# Substitutions in a minibinder against Cyclonatronum acylphosphatase

The target is acylphosphatase from Cyclonatronum, a small enzyme that hydrolyses acyl phosphates.

Target sequence: MNKELSIATAARVKVEGRVQGVGFRYFVYRFAKRNDITGWVRNLDDGSVEAHFEGPEQKIGQIIQLCHEGPVGSNVKKVSVEEKQPTHQWDEFSFRYE

Starting minibinder, 81 residues: DDRELERELLRVLARAMPDYSPEEQEEIRRGIAAMRAREPTLFRFLARGIVRAVAEGEPPDEGELRQMLRRIVDRYVRPDR

Predicted complex (target, then binder):
Amino acid sequence: MNKELSIATAARVKVEGRVQGVGFRYFVYRFAKRNDITGWVRNLDDGSVEAHFEGPEQKIGQIIQLCHEGPVGSNVKKVSVEEKQPTHQWDEFSFRYE
Amino acid sequence: DDRELERELLRVLARAMPDYSPEEQEEIRRGIAAMRAREPTLFRFLARGIVRAVAEGEPPDEGELRQMLRRIVDRYVRPDR
Repeated sequence: MNKELSIATAARVKVEGRVQGVGFRYFVYRFAKRNDITGWVRNLDDGSVEAHFEGPEQKIGQIIQLCHEGPVGSNVKKVSVEEKQPTHQWDEFSFRYE
Repeated sequence: DDRELERELLRVLARAMPDYSPEEQEEIRRGIAAMRAREPTLFRFLARGIVRAVAEGEPPDEGELRQMLRRIVDRYVRPDR
């Protein structure tokens, strides 16, 4: 096991703007699945997207870069990021529904 | 110290990716400084992750680094290009 490359961290992210109905959750999901990121992404009732990411530190940085960029058709106005301690509660990255 | 971490990141990148023109190197320096100032949490994730990986003899893939730097320049130096 690559313990040093798996120095895990976590981030809670909220993305505001024209970010629902534009493929945002799938955009994030694709990267997470390819890059050892676990957690979830969901739409919130206020029109924002919320995500929880756990994984290798630099990959967490990269998925936050993607959240700032957003997919074609989106307009990201604000990305709020909170660093968290990993809980290791998730084995995969999934869509979360309320 | 975020400024010390920025200096370490720039040293690592200069050694890992020597092919950039002087103009490109300046854009990267400006982009990283802007990221540190405007998005310090994102800066720390990327910079710590890269610096540690290189220190442990497992540098990130060159293509991955180029994509990361492109996103930094596009966002902080050339946002409408």

The site comprises the target helix running from E57 to E69 and neighbouring strand residues, including T9, A11, V81 and E83. The binder meets it mainly with helices 3 and 4. Every structure and binding outcome here is a computational prediction, with no measurement behind it. Each design is made from, and compared with, the best so far, called the working design.

## F to L at position 45, E to Q at position 64

With F to L at position 45 and E to Q at position 64, predicted affinity decreases. In helix 3, F45 spans target T9, A11, I60, G61, I64 and E83, whereas leucine keeps only E83. In helix 4, neutral Q64 gives up a salt bridge to target K59 and a hydrogen bond to Q62. Either loss could be responsible.

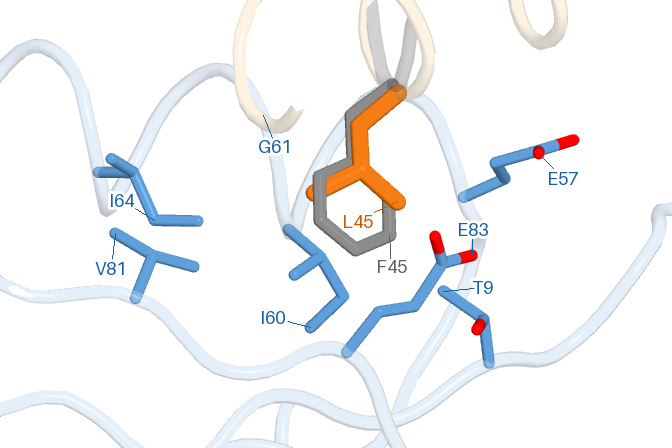
F to L at position 45, old side chain in gray and new in orange, with target T9, I60, G61, I64 and E83 in blue. The close-ups each come from a single predicted structure, whose polar contacts are dashed; the discussion ignores those that don't recur across predictions.

## R to Y at position 71

R to Y at position 71 has a strongly negative predicted effect. Tyrosine lies against target Q65 and E69, but loses the helix 4 arginine's contact with L66 and salt bridge to E69. The missing charge probably matters, though packing also shifts elsewhere.

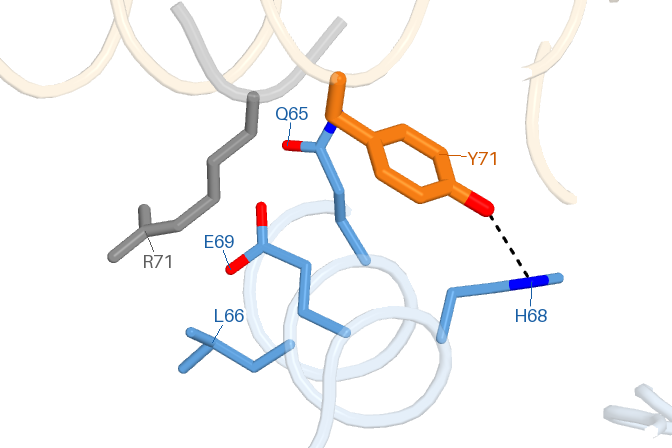
R to Y at position 71, beside target Q65, L66, H68 and E69.

## F to Y at position 45, R to L at position 75

The design combining F to Y at position 45 with R to L at position 75 is predicted to bind worse. Y45 keeps the ring's contacts and adds a hydrogen bond to the backbone of target A10. L75, in helix 4, still touches target H68 but cannot hydrogen-bond to it. The cost may lie there or in burying the tyrosine hydroxyl.

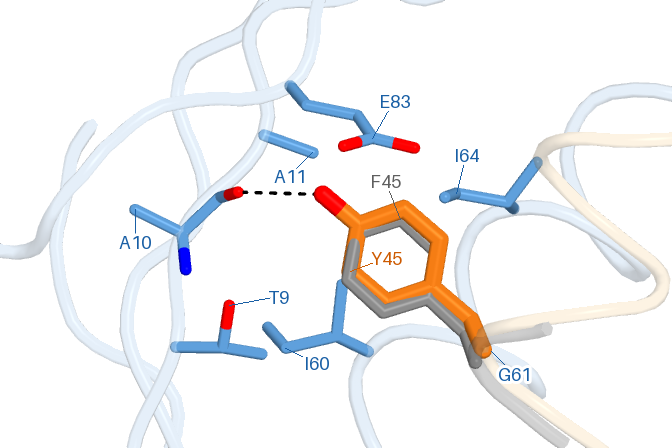
F to Y at position 45, among target T9, A10, A11, I60 and I64.

## G to M at position 49

Predicted affinity decreases sharply with G to M at position 49. This helix 3 glycine only grazes target E57 and Q58, and with methionine the binder cannot be placed reliably. The helices probably approach too closely here for a long side chain.

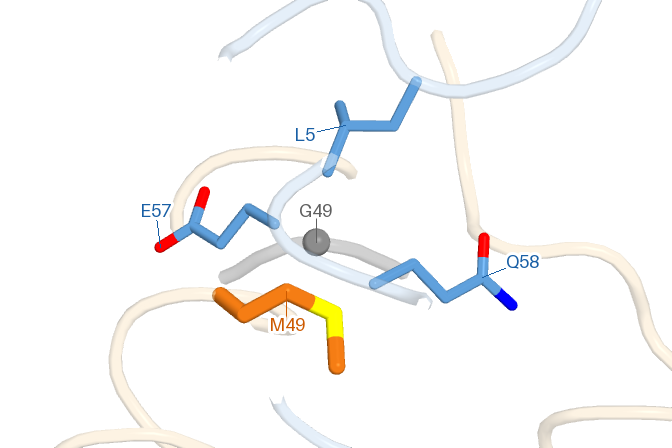
G to M at position 49, with target L5, E57 and Q58.

## L to F at position 46, R to A at position 48

Together, L to F at position 46 and R to A at position 48 give much worse predicted binding. In helix 3, L46 rests on target G61, Q62 and Q65, while R48 forms salt bridges with target E57 and E83. The new complex is too uncertain to interpret, but crowding and lost charge pairing are both plausible.

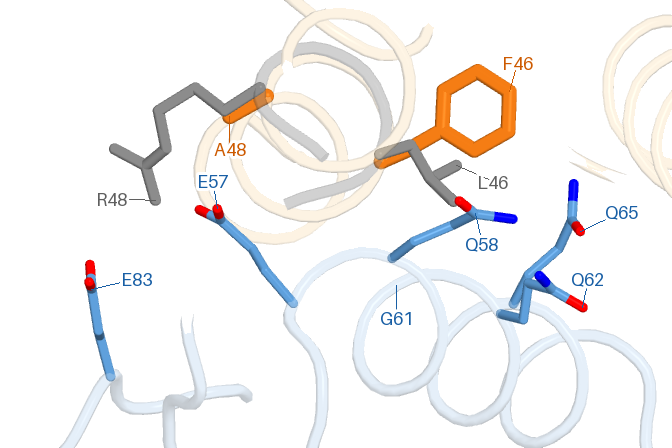
L to F at position 46 and R to A at position 48, with target E57, G61, Q62, Q65 and E83.

## A to N at position 53

With A to N at position 53, predicted affinity increases. Alanine makes no consistent contact from this part of helix 3, whereas the longer, polar asparagine hydrogen-bonds to target Q58. Binder I50 also settles against Q58, and both contacts may contribute. N53 joins the working design.

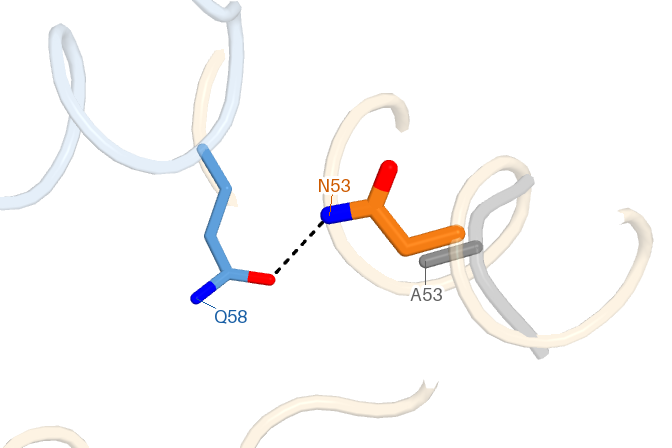
A to N at position 53, beside target Q58.

## M to F at position 68

The predicted effect of M to F at position 68 is strongly negative. In the working design, this helix 4 methionine lies against target Q58 and Q62 and has a backbone hydrogen bond with Q65. Phenylalanine merely brushes Q65, and binder L46 loses its contact there. A broad, rigid ring seems to fit poorly.

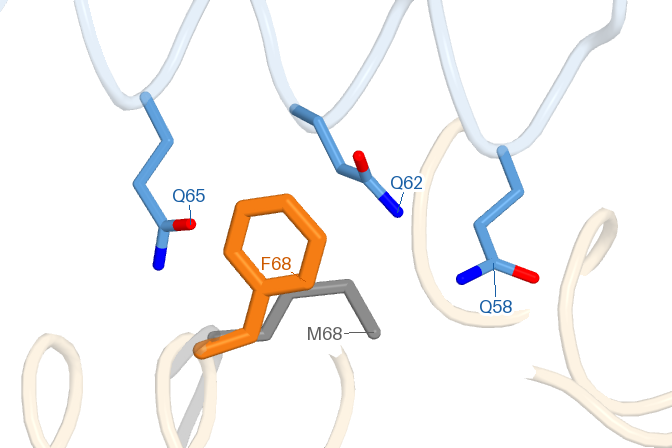
M to F at position 68, with target Q58, Q62 and Q65.

## F to L at position 45, M to G at position 68

Pairing F to L at position 45 with M to G at position 68 greatly decreases predicted affinity. L45 only skims the surface the ring covered. G68 retains the backbone hydrogen bond with target Q65 but has no side chain to lay against Q58 and Q62. Binder P60 also loses target Q58, suggesting a generally underpacked interface.

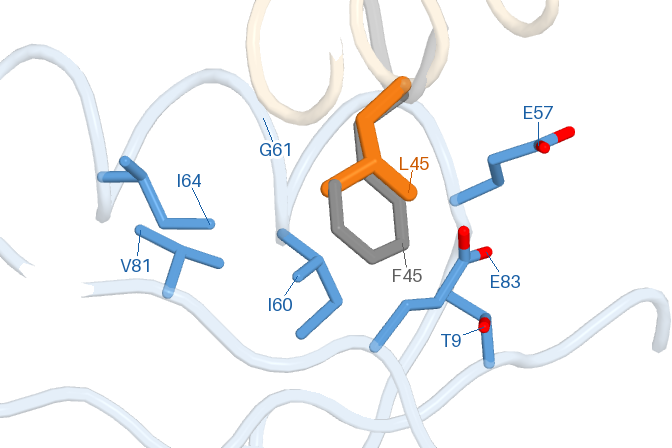
F to L at position 45, among target T9, I60, G61, I64 and E83.

## P to T at position 60

P to T at position 60 leaves predicted affinity about the same. The loop proline rests against target Q58, which threonine hardly reaches, so this contact appears to contribute little. The working design keeps proline.

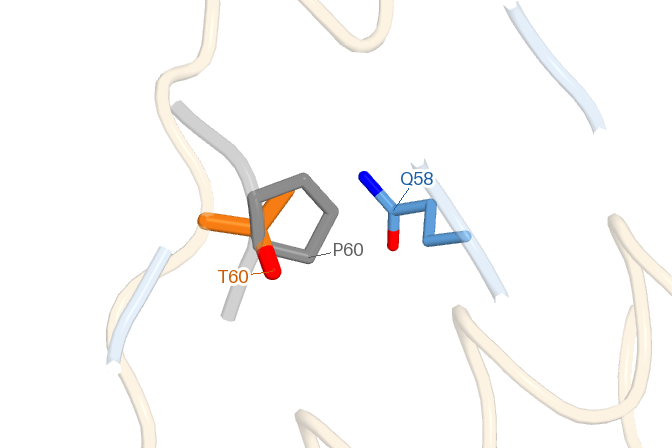
P to T at position 60, near target Q58.

## M to I at position 68

The design with M to I at position 68 is predicted to bind better. Isoleucine preserves the packing against target Q58 and Q62 and the backbone hydrogen bond with Q65, while binder R71 picks up target L66. A compact, less flexible side chain may seat helix 4 better, though the similar contacts leave the cause uncertain. I68 is carried forward.

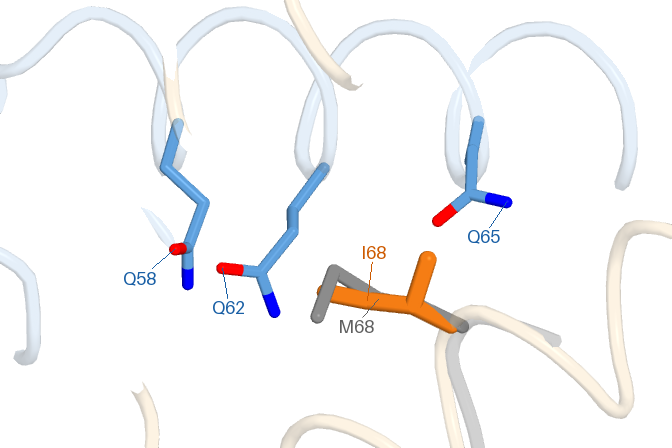
M to I at position 68, with target Q58, Q62 and Q65.

## I to K at position 68

I to K at position 68 sharply decreases predicted affinity. Isoleucine's fit against target Q58 and Q62 gives way to a complex with no dependable arrangement. Lysine probably brings a charge into a partly buried spot, where shedding water is costly.

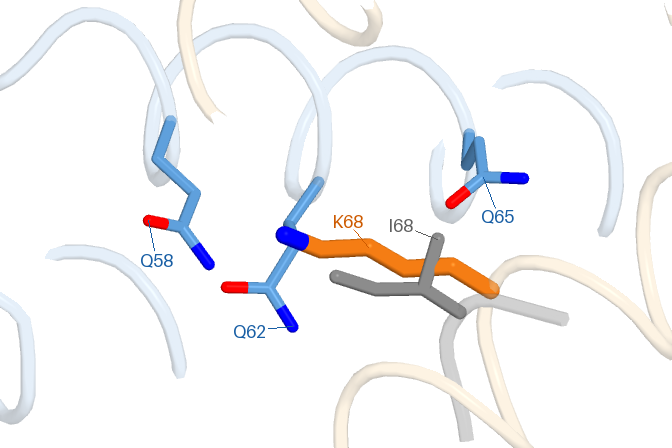
I to K at position 68, with target Q58, Q62 and Q65.

## G to R at position 49

For G to R at position 49, the predicted effect is strongly negative. Glycine sits close to target E57 and Q58, yet the nearby acid does not rescue arginine, and no reliable binding mode emerges. As with methionine, lack of room is the likely reason.

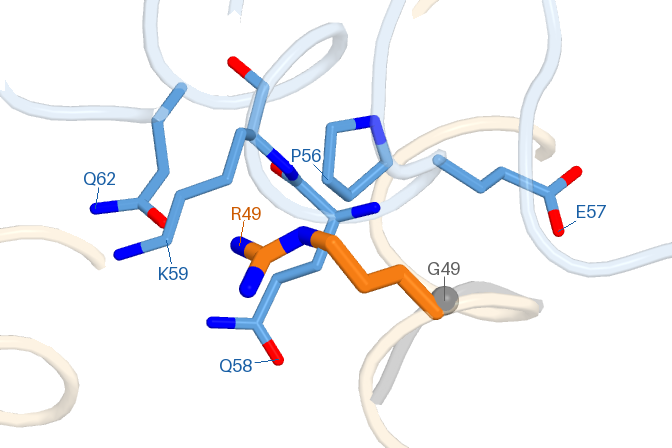
G to R at position 49, laid onto the earlier design's pose, with target P56, E57, Q58, K59 and Q62.

## I to V at position 68, R to P at position 75

With I to V at position 68 and R to P at position 75, the design is predicted to bind much worse. Its placement is uncertain. Valine offers less bulk against target Q58 and Q62, while proline cannot make arginine's hydrogen bond to target H68 and may distort helix 4. Their effects cannot be separated.

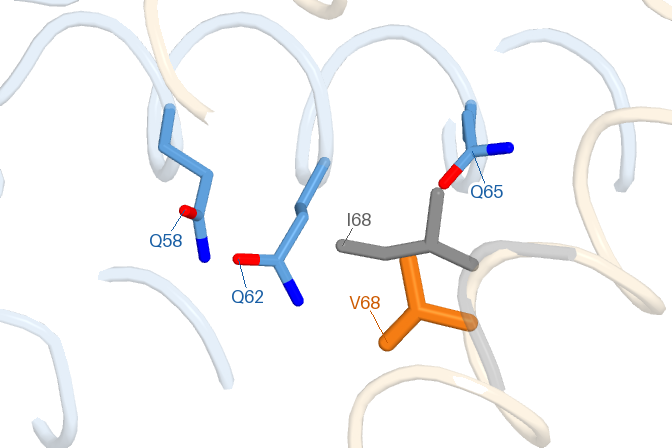
I to V at position 68, laid onto the earlier design's pose, with target Q58, Q62 and Q65.

## L to A at position 42, R to K at position 71

Predicted affinity decreases greatly with L to A at position 42 and R to K at position 71. In helix 3, L42 covers target G61, I64 and Q65, but alanine reaches only I64. K71 keeps the salt bridge to target E69 without arginine's packing against Q65 and L66. Binder L46 and I68 lose contacts too, suggesting a looser fit along the target helix.

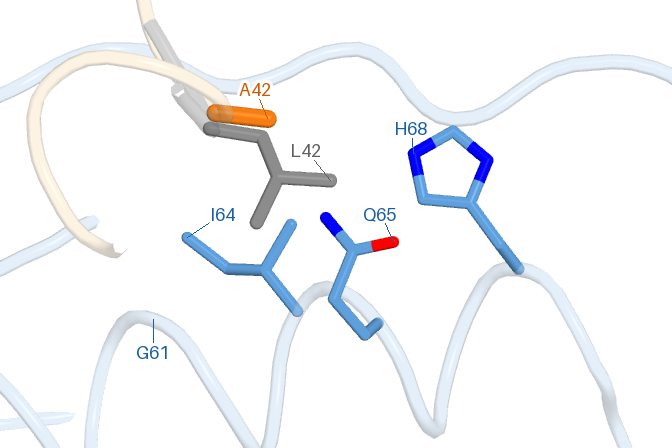
L to A at position 42, with target G61, I64, Q65 and H68.

## E to R at position 64

E to R at position 64 makes predicted binding much worse. The glutamate pairs with target K59, hydrogen-bonds to Q58 and touches Q62. Arginine yields no trustworthy complex, plausibly because it puts a larger, positive group beside the lysine.

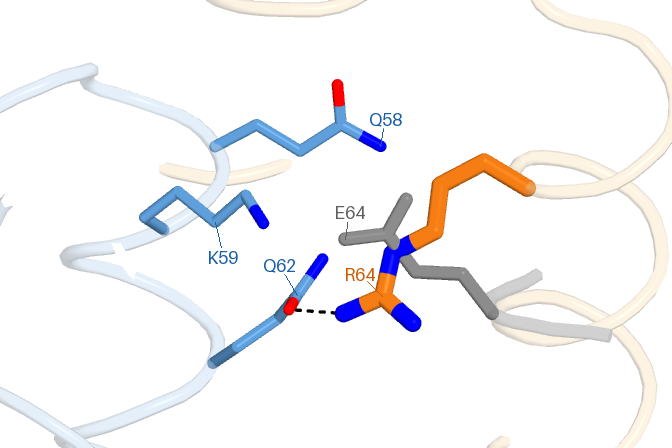
E to R at position 64, with target Q58, K59 and Q62.

## L to D at position 42, F to L at position 45

The predicted effect of L to D at position 42 with F to L at position 45 is strongly negative. The original side chains cover the largely nonpolar patch around target I64, and without them the binder's position is unresolved. Burying a carboxylate while shrinking its neighbour is a likely cause.

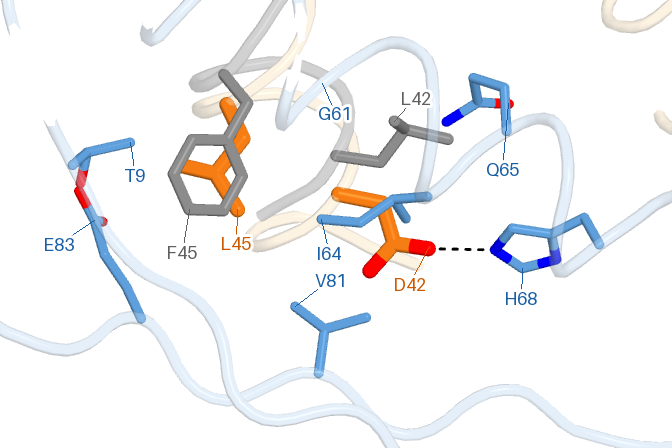
L to D at position 42 and F to L at position 45, with target T9, G61, I64, Q65 and E83.

## R to K at position 75

R to K at position 75 has an essentially neutral predicted effect. Lysine still lies against target H68 but lacks arginine's hydrogen bond, which suggests that bond is dispensable. The working design retains arginine.

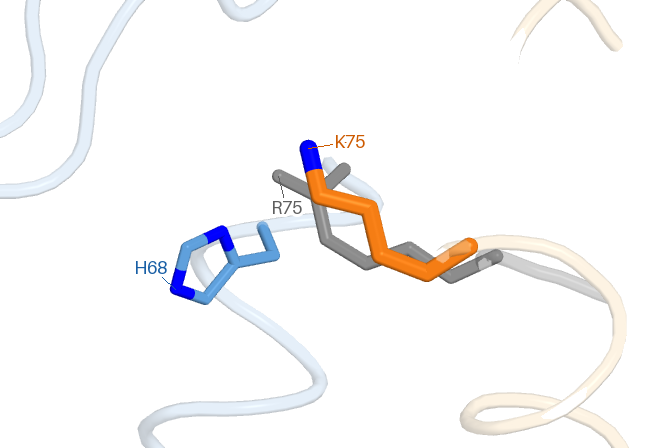
R to K at position 75, beside target H68.

## I to H at position 68

With I to H at position 68, the design is predicted to bind much worse. No well-defined interface replaces isoleucine's contacts with target Q58, Q62 and Q65. Histidine may combine the awkward ring shape of phenylalanine with some of lysine's polarity.

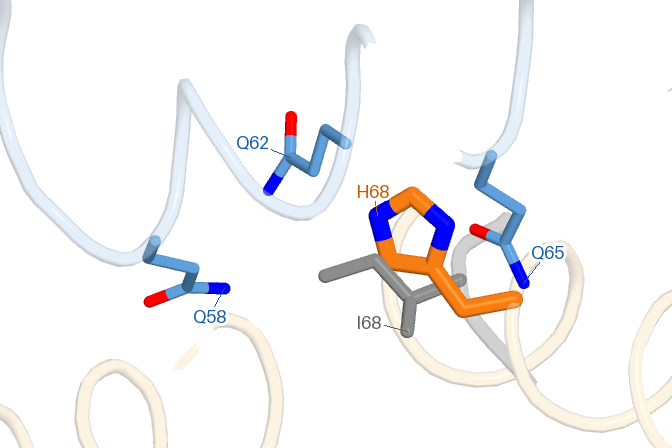
I to H at position 68, with target Q58, Q62 and Q65.

## T to V at position 41, E to Q at position 58

Together, T to V at position 41 and E to Q at position 58 have a positive predicted effect. In helix 3, valine touches target V81 as threonine does, with a methyl replacing the hydroxyl, which may suit that nonpolar partner. The binder's loop residue 58 has no consistent contact in either form, but loses a negative charge. Binder L42 and R71 shed some packing, so the contacts do not explain the gain, and neither substitution can take sole credit. Both are kept.

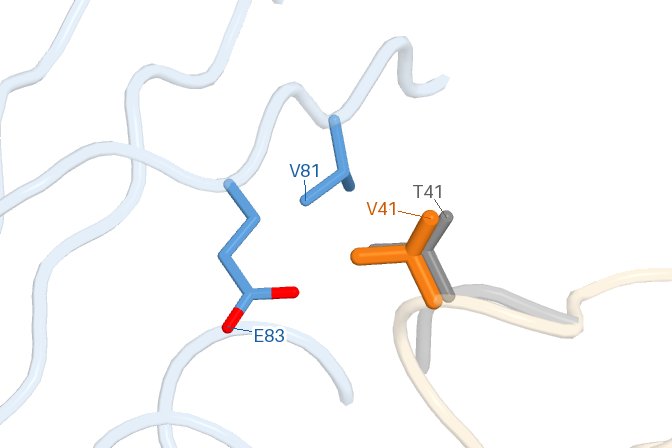
T to V at position 41, with target V81 and E83.

## The final design and what the target wants

The best design carries T to V at position 41, A to N at position 53, E to Q at position 58 and M to I at position 68. It is predicted to bind much better than the start, with a confidently modelled interface.

Final sequence: DDRELERELLRVLARAMPDYSPEEQEEIRRGIAAMRAREPVLFRFLARGIVRNVAEGQPPDEGELRQILRRIVDRYVRPDR

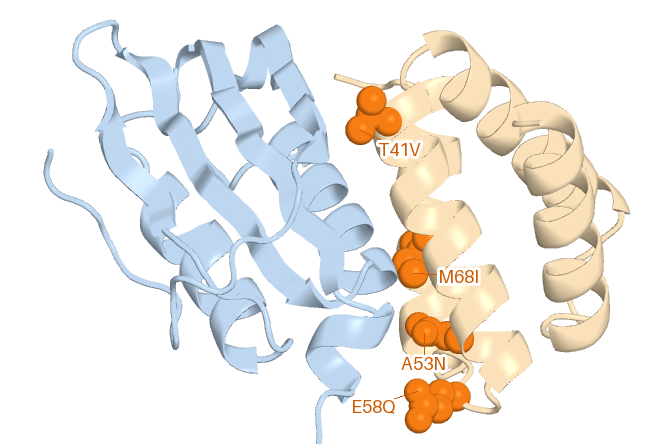
The whole final complex, target in pale blue and binder in pale orange, with side chains that differ from the start as orange spheres.

The predictions favor a nonpolar centre on helix 3, with binder V41, L42, F45 and L46 covering the surface around target V81, I64 and G61. Leucine at 42 and 46 and phenylalanine at 45 are the safest choices, although their replacements appear only in paired substitutions. Position 49 is best left as glycine. Position 68 favors a medium-sized aliphatic side chain, isoleucine ahead of methionine.

Around that centre, the models favor complementary polar partners: binder R48 and R52 for the acidic patch at target E57 and E83, binder E64 for target K59, binder R71 for target E69, and binder N53 for target Q58. Position 60 tolerates threonine, and position 75 lysine. The predictions argue against bulk at 49, rings or lysine at 68, charge reversal at 64 and tyrosine at 71, and, less directly, against small or acidic residues at 42 and proline at 75.